The target is a MazF family toxin-antitoxin system protein from Limosilactobacillus.

Target sequence: MRTNQIYTAYVSWGLDGKRRPVLIVEDKNKNVFCYRITSKYKNKSERIKKNYFPLMDWKIEGLDKQSYIDVGDIIKLSKEHVSFRLVGELSIRDIEALVEFIRNRYEI

Starting nanobody sequence: EVQLVESGGRLVRTGGSLRLSCAASGFTFEPEEIGWFRQAPGKEREVVAAIDTKDGSTWHADSVKGRFTISRDNAKNTVYLQMNSLKPEDTAVYYCAAYAKNPRAGYKEDYWGQGTQVTVSS

Predicted starting complex, target first:
Amino acid sequence: MRTNQIYTAYVSWGLDGKRRPVLIVEDKNKNVFCYRITSKYKNKSERIKKNYFPLMDWKIEGLDKQSYIDVGDIIKLSKEHVSFRLVGELSIRDIEALVEFIRNRYEI
Amino acid sequence: EVQLVESGGRLVRTGGSLRLSCAASGFTFEPEEIGWFRQAPGKEREVVAAIDTKDGSTWHADSVKGRFTISRDNAKNTVYLQMNSLKPEDTAVYYCAAYAKNPRAGYKEDYWGQGTQVTVSS
């Protein structure tokens, strides 16, 4: 797996038991570090929403609706136990905007 | 050290009942979610049931709804899977898994037990 690819995996099983899209941050030996991607934005608290990066190019990136990257937490998943299915990868402009989004959270 | 230890897997007859236990230890922070997965021979591992530790909400896969019930001890150290009306299709290795913050790294990560075998005979 490469950085900025989008896969589906069991990540925070939620109350629907479904695979969720994840953005790959790092594939390291037996583990994958990733951010969650969600389409469920409107009913989140404003505190949580400040961690949600809105994707501009979600359609060509392999997602079927407006989606957000939750940069509030990095998630480490065991490759031995969790299967990953490739969906797509970030566009260049979404990569650049995401980097800026993350950087601005640390400069205040 | 974080450990999840499953127990209770055994051979049972079709229509029988079984209760699996998952003993959790070594967590500094309470897990956010705890669940049961199963893997039958030659099949992909699938989530069977889950519990959100924040509000106690539960979820069960359609294939086990009405037959299996996930529950948690009020002391928060043990999670159970009550399995009723067992079918041969329920034969699998059952894994307990937790999703929790790692106190050393600050990451959230998955933790897995070694699994317990459930076999349902005709």

All structures and binding effects described here are predicted by computation, and none has been measured in a laboratory.

## Candidate 1: D52R/D110E

What happens when the binder takes D52R in CDR2 and D110E in CDR3?

Predicted affinity is higher, and this candidate becomes the parent sequence, the design on which further mutations are made. R52 rests against target L15, which D52 only grazes. E110 keeps contact with target L77 and trades hydrogen bonds to the backbone of target K76 and S78 for one to the backbone of target S12. Longer reach may help at either position, but the two effects cannot be separated.

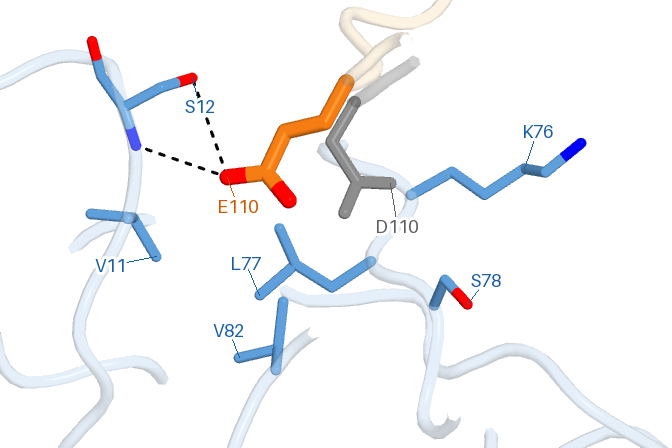
D110E near target S12, K76, L77 and S78, with the old side chain gray, the new one orange and target residues blue. Throughout, dashed lines are the polar contacts of just the one model drawn; a bond that most other predictions lack is treated as absent in the text.

## Candidate 2: E33W

How does E33W, a large aromatic in the binder's CDR1, affect binding?

Predicted affinity is about the same, so the parent sequence stays. Tryptophan keeps contact with target W13 and adds target L15, but gives up the glutamate's hydrogen bonds to the backbone of target W13 and G14. Binder R52 also loses its L15 contact. The gains and losses may cancel.

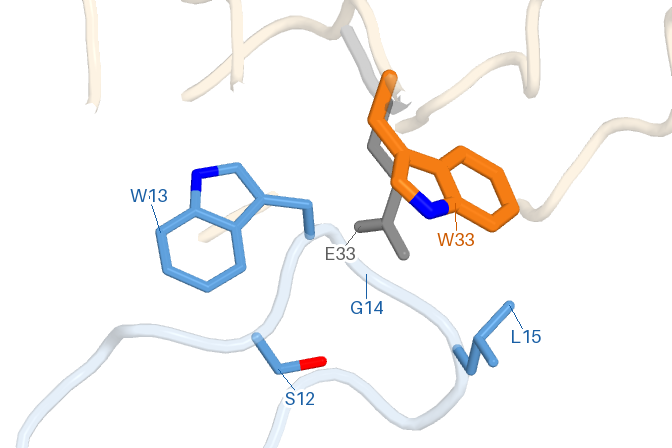
E33W beside target S12, W13, G14 and L15.

## Candidate 3: W59T/K108N

What follows from two smaller binder side chains, W59T/K108N?

Predicted binding is much weaker. W59 lies across target L15, D16 and G17, whereas threonine reaches only L15. N108 preserves the backbone hydrogen bonds with target I74 and K76, but being neutral, it loses the salt bridge to target D73. Either loss could account for the result.

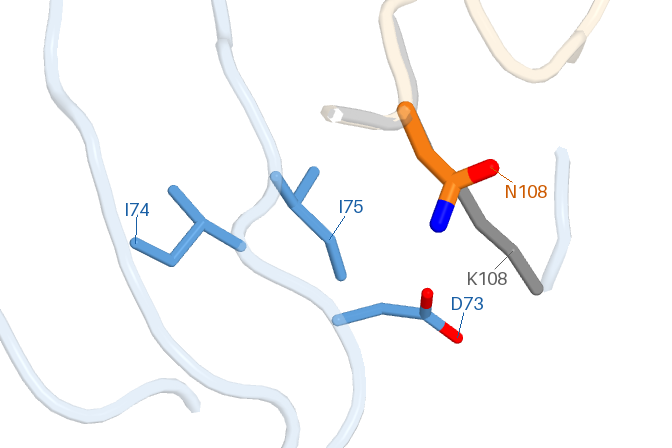
K108N with target D73, I74 and I75.

## Candidate 4: Y99F

Does removing a hydroxyl from the binder's CDR3 with Y99F matter?

Predicted affinity increases, and F99 joins the parent sequence. The ring stays against target W13, while its other contact shifts from target S12 to I75. A wholly nonpolar side chain probably suits these two hydrophobic neighbours better.

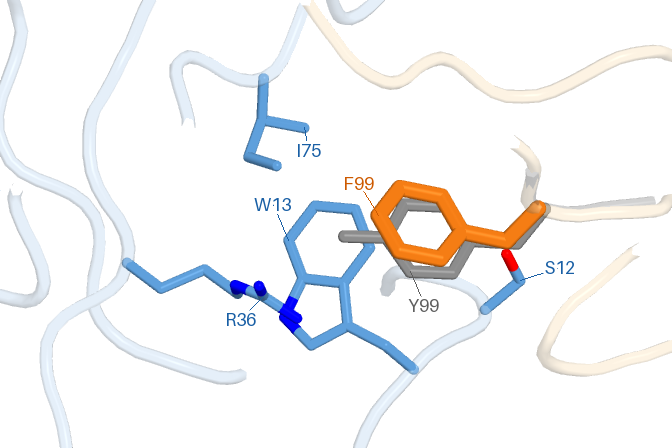
Y99F among target S12, W13, R36 and I75.

## Candidate 5: W59R/E110L

How does the binder fare with W59R/E110L?

The pair is predicted to impair binding. R59 touches target D16 but no longer covers L15 or G17. L110 keeps contact with target W13, loses L77, and has no polar side-chain group to replace the glutamate's hydrogen bonds to target S12. A new salt bridge between binder E32 and target R36 apparently fails to compensate.

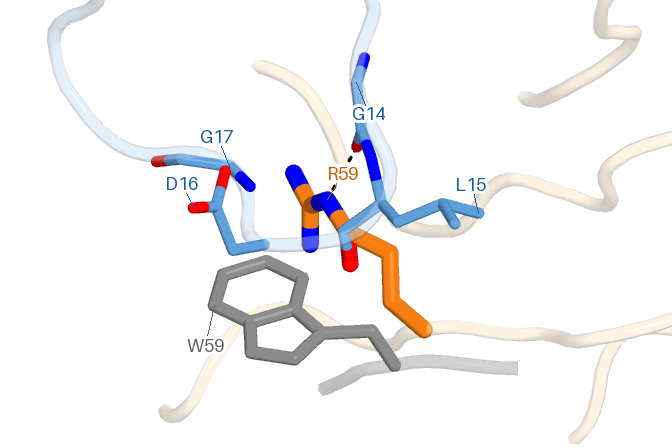
W59R beside target G14, L15, D16 and G17.

## Candidate 6: I34S

What does I34S do in the binder's CDR1?

Predicted binding is essentially unchanged, and the mutation is not kept. Neither isoleucine nor serine makes a consistent contact with the target, which may be why the swap matters little. Binder F99 gains a contact with target R36, to no evident benefit.

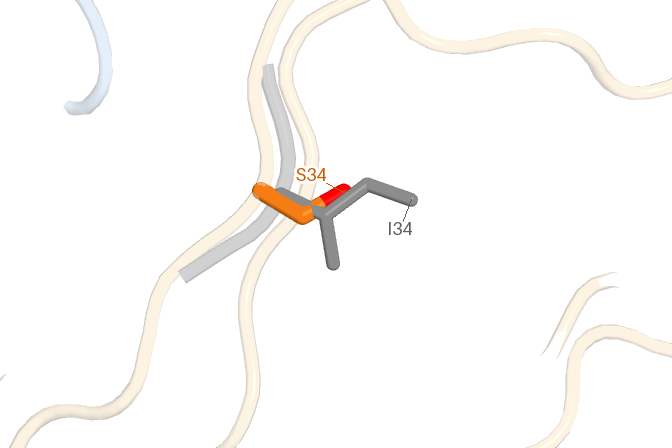
I34S, with no target residue near enough to be drawn.

## Candidate 7: S57M/F99L

What comes of pairing S57M in the binder's CDR2 with F99L in CDR3?

Predicted binding is stronger, and both mutations enter the parent sequence. Leucine touches target W13 and I75 as phenylalanine does, so those contacts need no ring. M57 just brushes target L15, where serine has no stable contact. Elsewhere, binder F37 meets target Y10, binder E110 meets target V11, and binder R45 hydrogen bonds to target H81. The gain may come from this wider settling, and neither mutation can be credited alone.

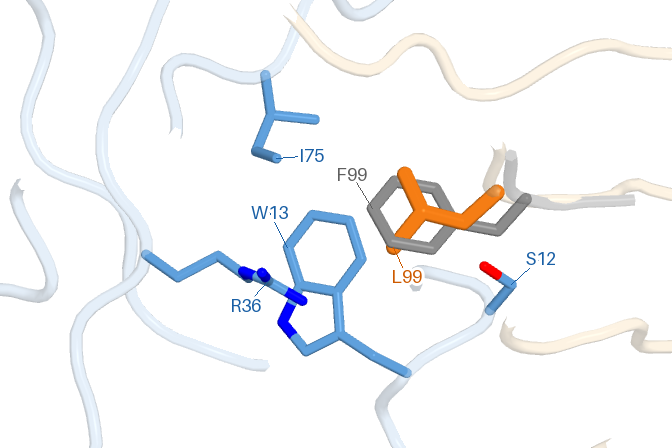
F99L among target S12, W13, R36 and I75.

## Candidate 8: Y107W/K108E

What if the binder's CDR3 gets a larger ring and a reversed charge, Y107W/K108E?

Predicted affinity is much lower. W107 keeps the tyrosine's contacts with target F33, I74 and K76. E108 gains a salt bridge to target R36, but loses the one to target D73 and places a negative charge beside it. Binder E110 also loses its backbone hydrogen bond with target K76. Pairing with D73 seems more valuable than pairing with R36, though the bulkier ring may contribute too.

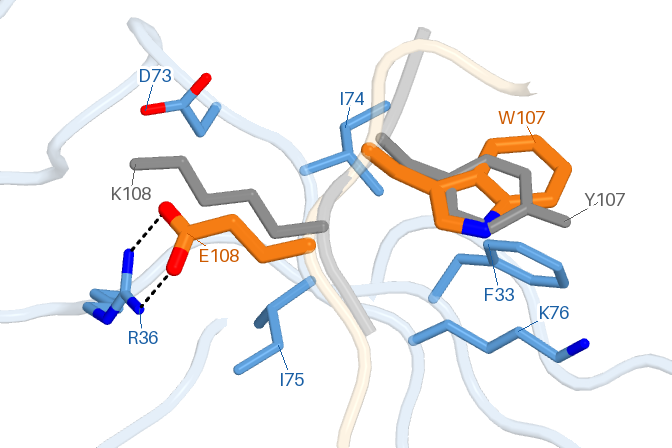
Y107W/K108E with target F33, R36, D73, I74 and K76.

## Candidate 9: E109W/E110S

How does replacing two adjacent binder glutamates, E109W/E110S, turn out?

Predicted affinity decreases sharply. The candidate cannot be placed reliably on the target, so its new contacts are unknown. In the parent sequence, E109 forms a salt bridge with target K76 and E110 hydrogen bonds to target S12. Disrupting these is a plausible cause, but only an inference.

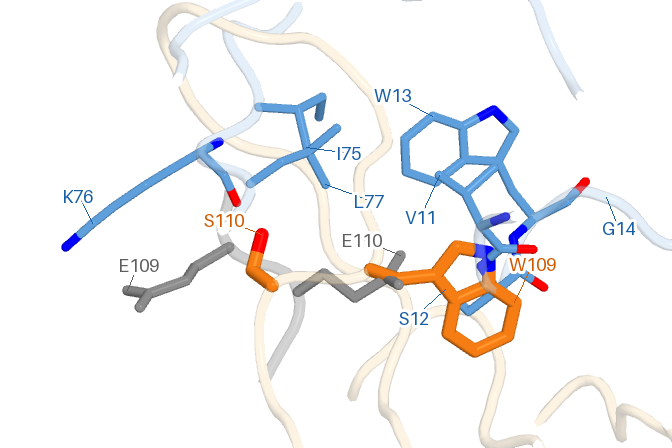
E109W/E110S overlaid on the parent sequence's pose, near target S12, W13, K76 and L77.

## Candidate 10: Y107T/E110S

What is the effect of two small polar residues in the binder's CDR3, Y107T/E110S?

They are expected to hurt binding greatly. T107 still touches target F33 and I74 but loses K76. S110 retains only the backbone hydrogen bond with target K76, giving up the hydrogen bonds to target S12 and the packing against V11, S12 and L77. Both side chains may be too short for their sites.

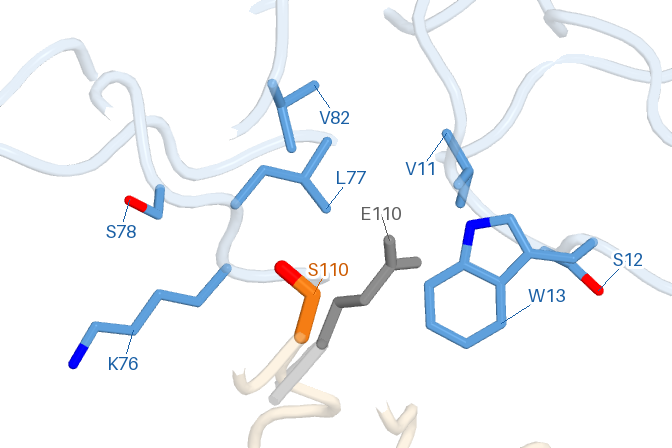
E110S near target V11, S12, K76 and L77.

## Candidate 11: I51V/K108R

How do the conservative binder mutations I51V/K108R compare with the parent sequence?

Predicted affinity is lower. V51 loses a marginal contact with target L15. R108 reproduces the lysine's interactions, including the salt bridge to target D73, and likewise sits near the positive charge of target R36. Some contacts shift elsewhere, but none clearly explains the decline.

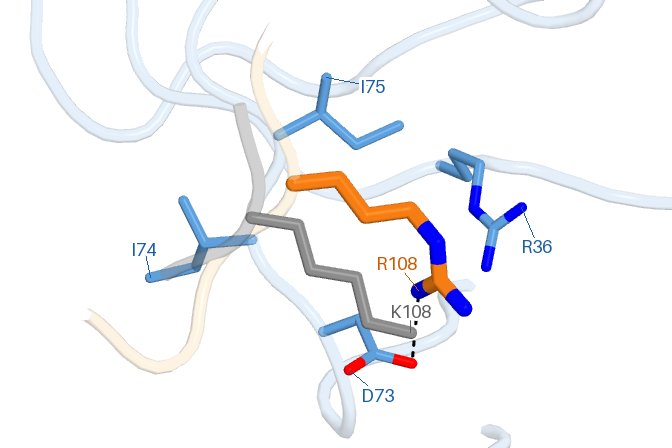
K108R with target R36, D73, I74 and I75.

## Candidate 12: A97Q/K108R

What happens when the binder's K108R comes with A97Q instead?

Predicted binding is far weaker. R108 again pairs with target D73. Q97 forms a hydrogen bond to target S12, which alanine scarcely reaches, while binder E110 loses its own hydrogen bonds to that residue. Glutamine may be displacing a more useful partner, although its effect is not isolated from the arginine's.

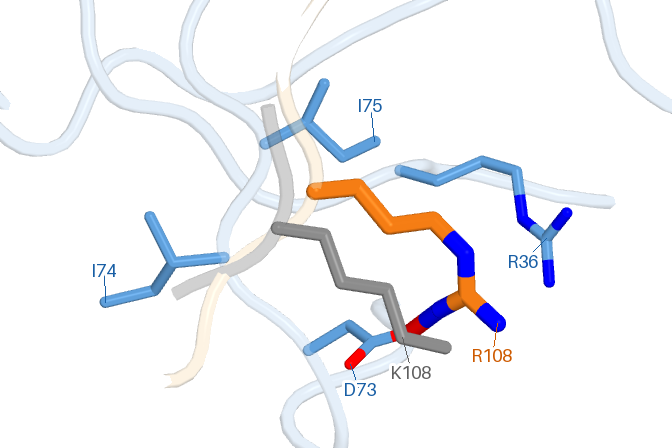
K108R beside target R36, D73, I74 and I75.

## Candidate 13: E109D

Does shortening a binder side chain by one carbon, E109D, change anything?

It is predicted to impair binding severely. Aspartate still lies against target K76 and forms the salt bridge, so the contacts do not explain the size of the effect. The longer glutamate may allow a better geometry for the same pairing.

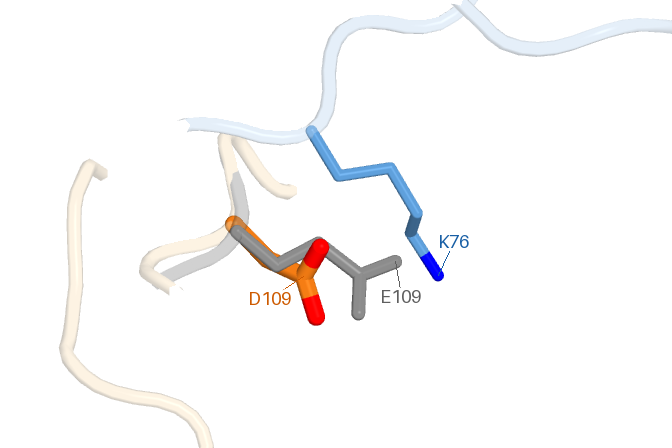
E109D next to target K76.

## Candidate 14: E33S/E110Y

Where does E33S/E110Y, in the binder's CDR1 and CDR3, lead?

The pair is predicted to improve binding, and the parent sequence takes both mutations. S33 hydrogen bonds to target S12, replacing the glutamate's packing against S12 and W13. Y110 keeps the hydrogen bonds to the side chain and backbone of target S12 and the contact with L77, though it loses target V11 and the backbone bond to K76. Binder E32 gains a salt bridge to target R36, while also coming near the like charge of D73. Tyrosine may suit this site by combining a polar tip with a ring for packing, but either mutation could supply the gain.

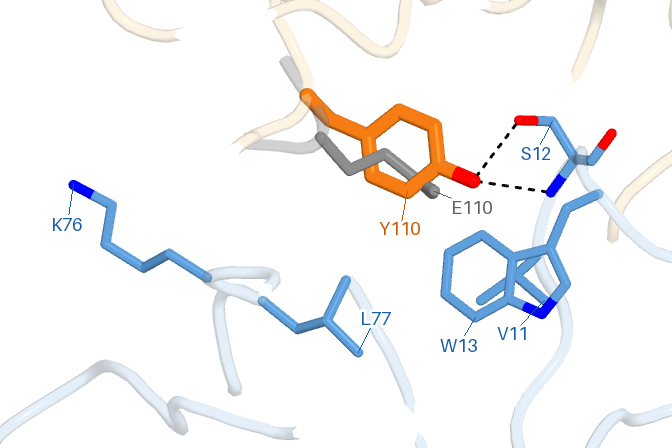
E110Y with target V11, S12, W13, K76 and L77.

## Candidate 15: Y110F

What does removing the hydroxyl with Y110F do to the binder?

Predicted affinity decreases greatly. Phenylalanine sits against target V11, W13 and L77 but cannot make the tyrosine's hydrogen bonds to target S12. Since the hydroxyl is the only chemical difference, this is good evidence that those bonds matter and that nonpolar contact does not replace them.

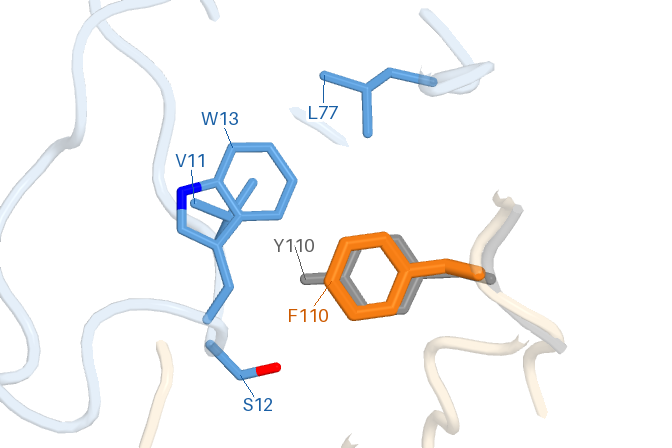
Y110F near target V11, S12, W13 and L77.

## Candidate 16: L99I/Y110F

How does the binder respond when Y110F is joined by L99I?

Predicted binding is much weaker than for the parent sequence. Isoleucine touches target W13 just as leucine does, while F110 again lacks the hydrogen bonds to target S12. Binder S33 loses its bond to S12 as well. A salt bridge from binder K101 to target D73 appears as the one from binder E32 to target R36 disappears. Y110F could explain the decline alone, so little can be concluded about I99.

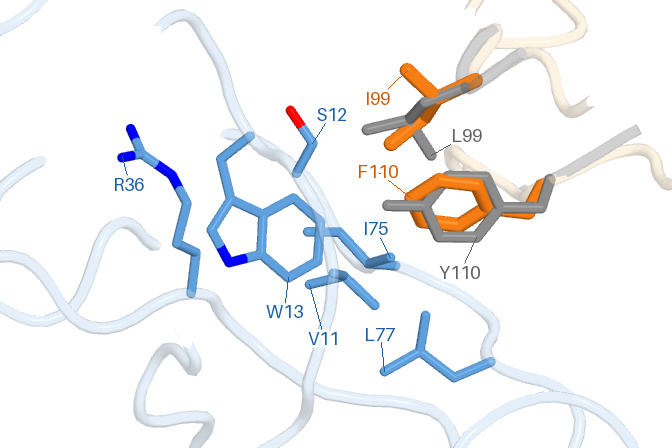
L99I/Y110F with target S12, W13, I75 and L77.

## Candidate 17: R52G

What results from R52G, which removes a side chain from the binder's CDR2?

The mutation is expected to hurt binding. Arginine only skims target L15 in the parent sequence, and glycine makes no lasting contact. However, binder S33 and W59 both lose hydrogen bonds to target S12. The effect may therefore be indirect, with a more flexible CDR2 holding nearby residues less well.

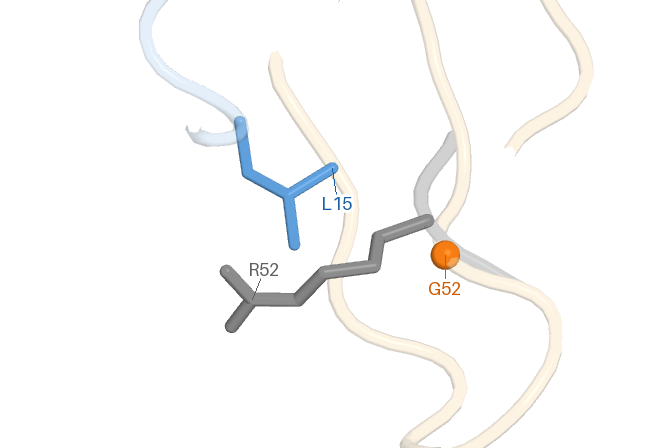
R52G beside target L15.

## Candidate 18: L99Y/Y110F

What if the binder gains a tyrosine at one position and loses it at another, L99Y/Y110F?

Predicted affinity is far lower. Y99 keeps the leucine's contact with target W13, and F110 lies against target V11, W13 and L77. Binder positions 33 and 110 both lose their hydrogen bonds to target S12. A hydroxyl at 99 apparently cannot stand in for the one at 110.

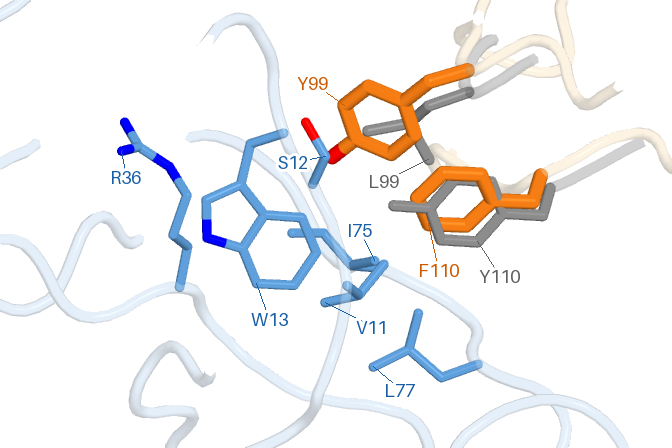
L99Y/Y110F with target S12, W13, I75 and L77.

## What the predictions favor

The best design overall is candidate 14, whose predicted affinity is much higher than that of the starting nanobody. It carries E33S/D52R/S57M/Y99L/D110Y, and its interface is modelled with confidence.

Final sequence: EVQLVESGGRLVRTGGSLRLSCAASGFTFEPESIGWFRQAPGKEREVVAAIRTKDGMTWHADSVKGRFTISRDNAKNTVYLQMNSLKPEDTAVYYCAALAKNPRAGYKEYYWGQGTQVTVSS

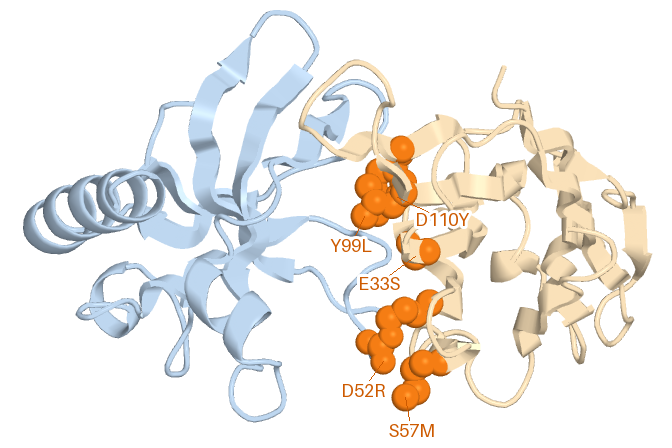
The final complex, with the target pale blue, the binder pale orange and side chains that differ from the start shown as orange spheres.

The predictions favor a binder that holds the target loop from Y10 to G17 with both hydrogen bonds and packing. Binder position 110 does best with a long side chain that can hydrogen bond to target S12 while touching L77, as tyrosine does. Binder W59 covers the loop broadly, S33 adds a bond to S12, and M57 touches target L15. At binder position 99, nonpolar leucine or phenylalanine suits target W13.

Along the target stretch from D73 to K76, the favored binder residues are Y107 against target F33 and I74, K108 paired with target D73, and E109 paired with target K76. The binder's framework completes the modelled interface: F37, E46 and V47 meet the target loop, E44 pairs with target R19 and R85, and R45 and W112 contact target H81. These framework positions are never varied, so their preferences are unknown.

The clearest binder mutations to avoid are Y110F and E109D, followed by R52G, since each lowers predicted affinity on its own. Every replacement of W59, Y107 or K108, and glutamine at 97, also comes with weaker predicted binding, though always alongside a second mutation. Keeping a residue's charge or ring is not always enough against this target: the predictions also favor the right length at 109 and a hydrogen-bonding tip at 110.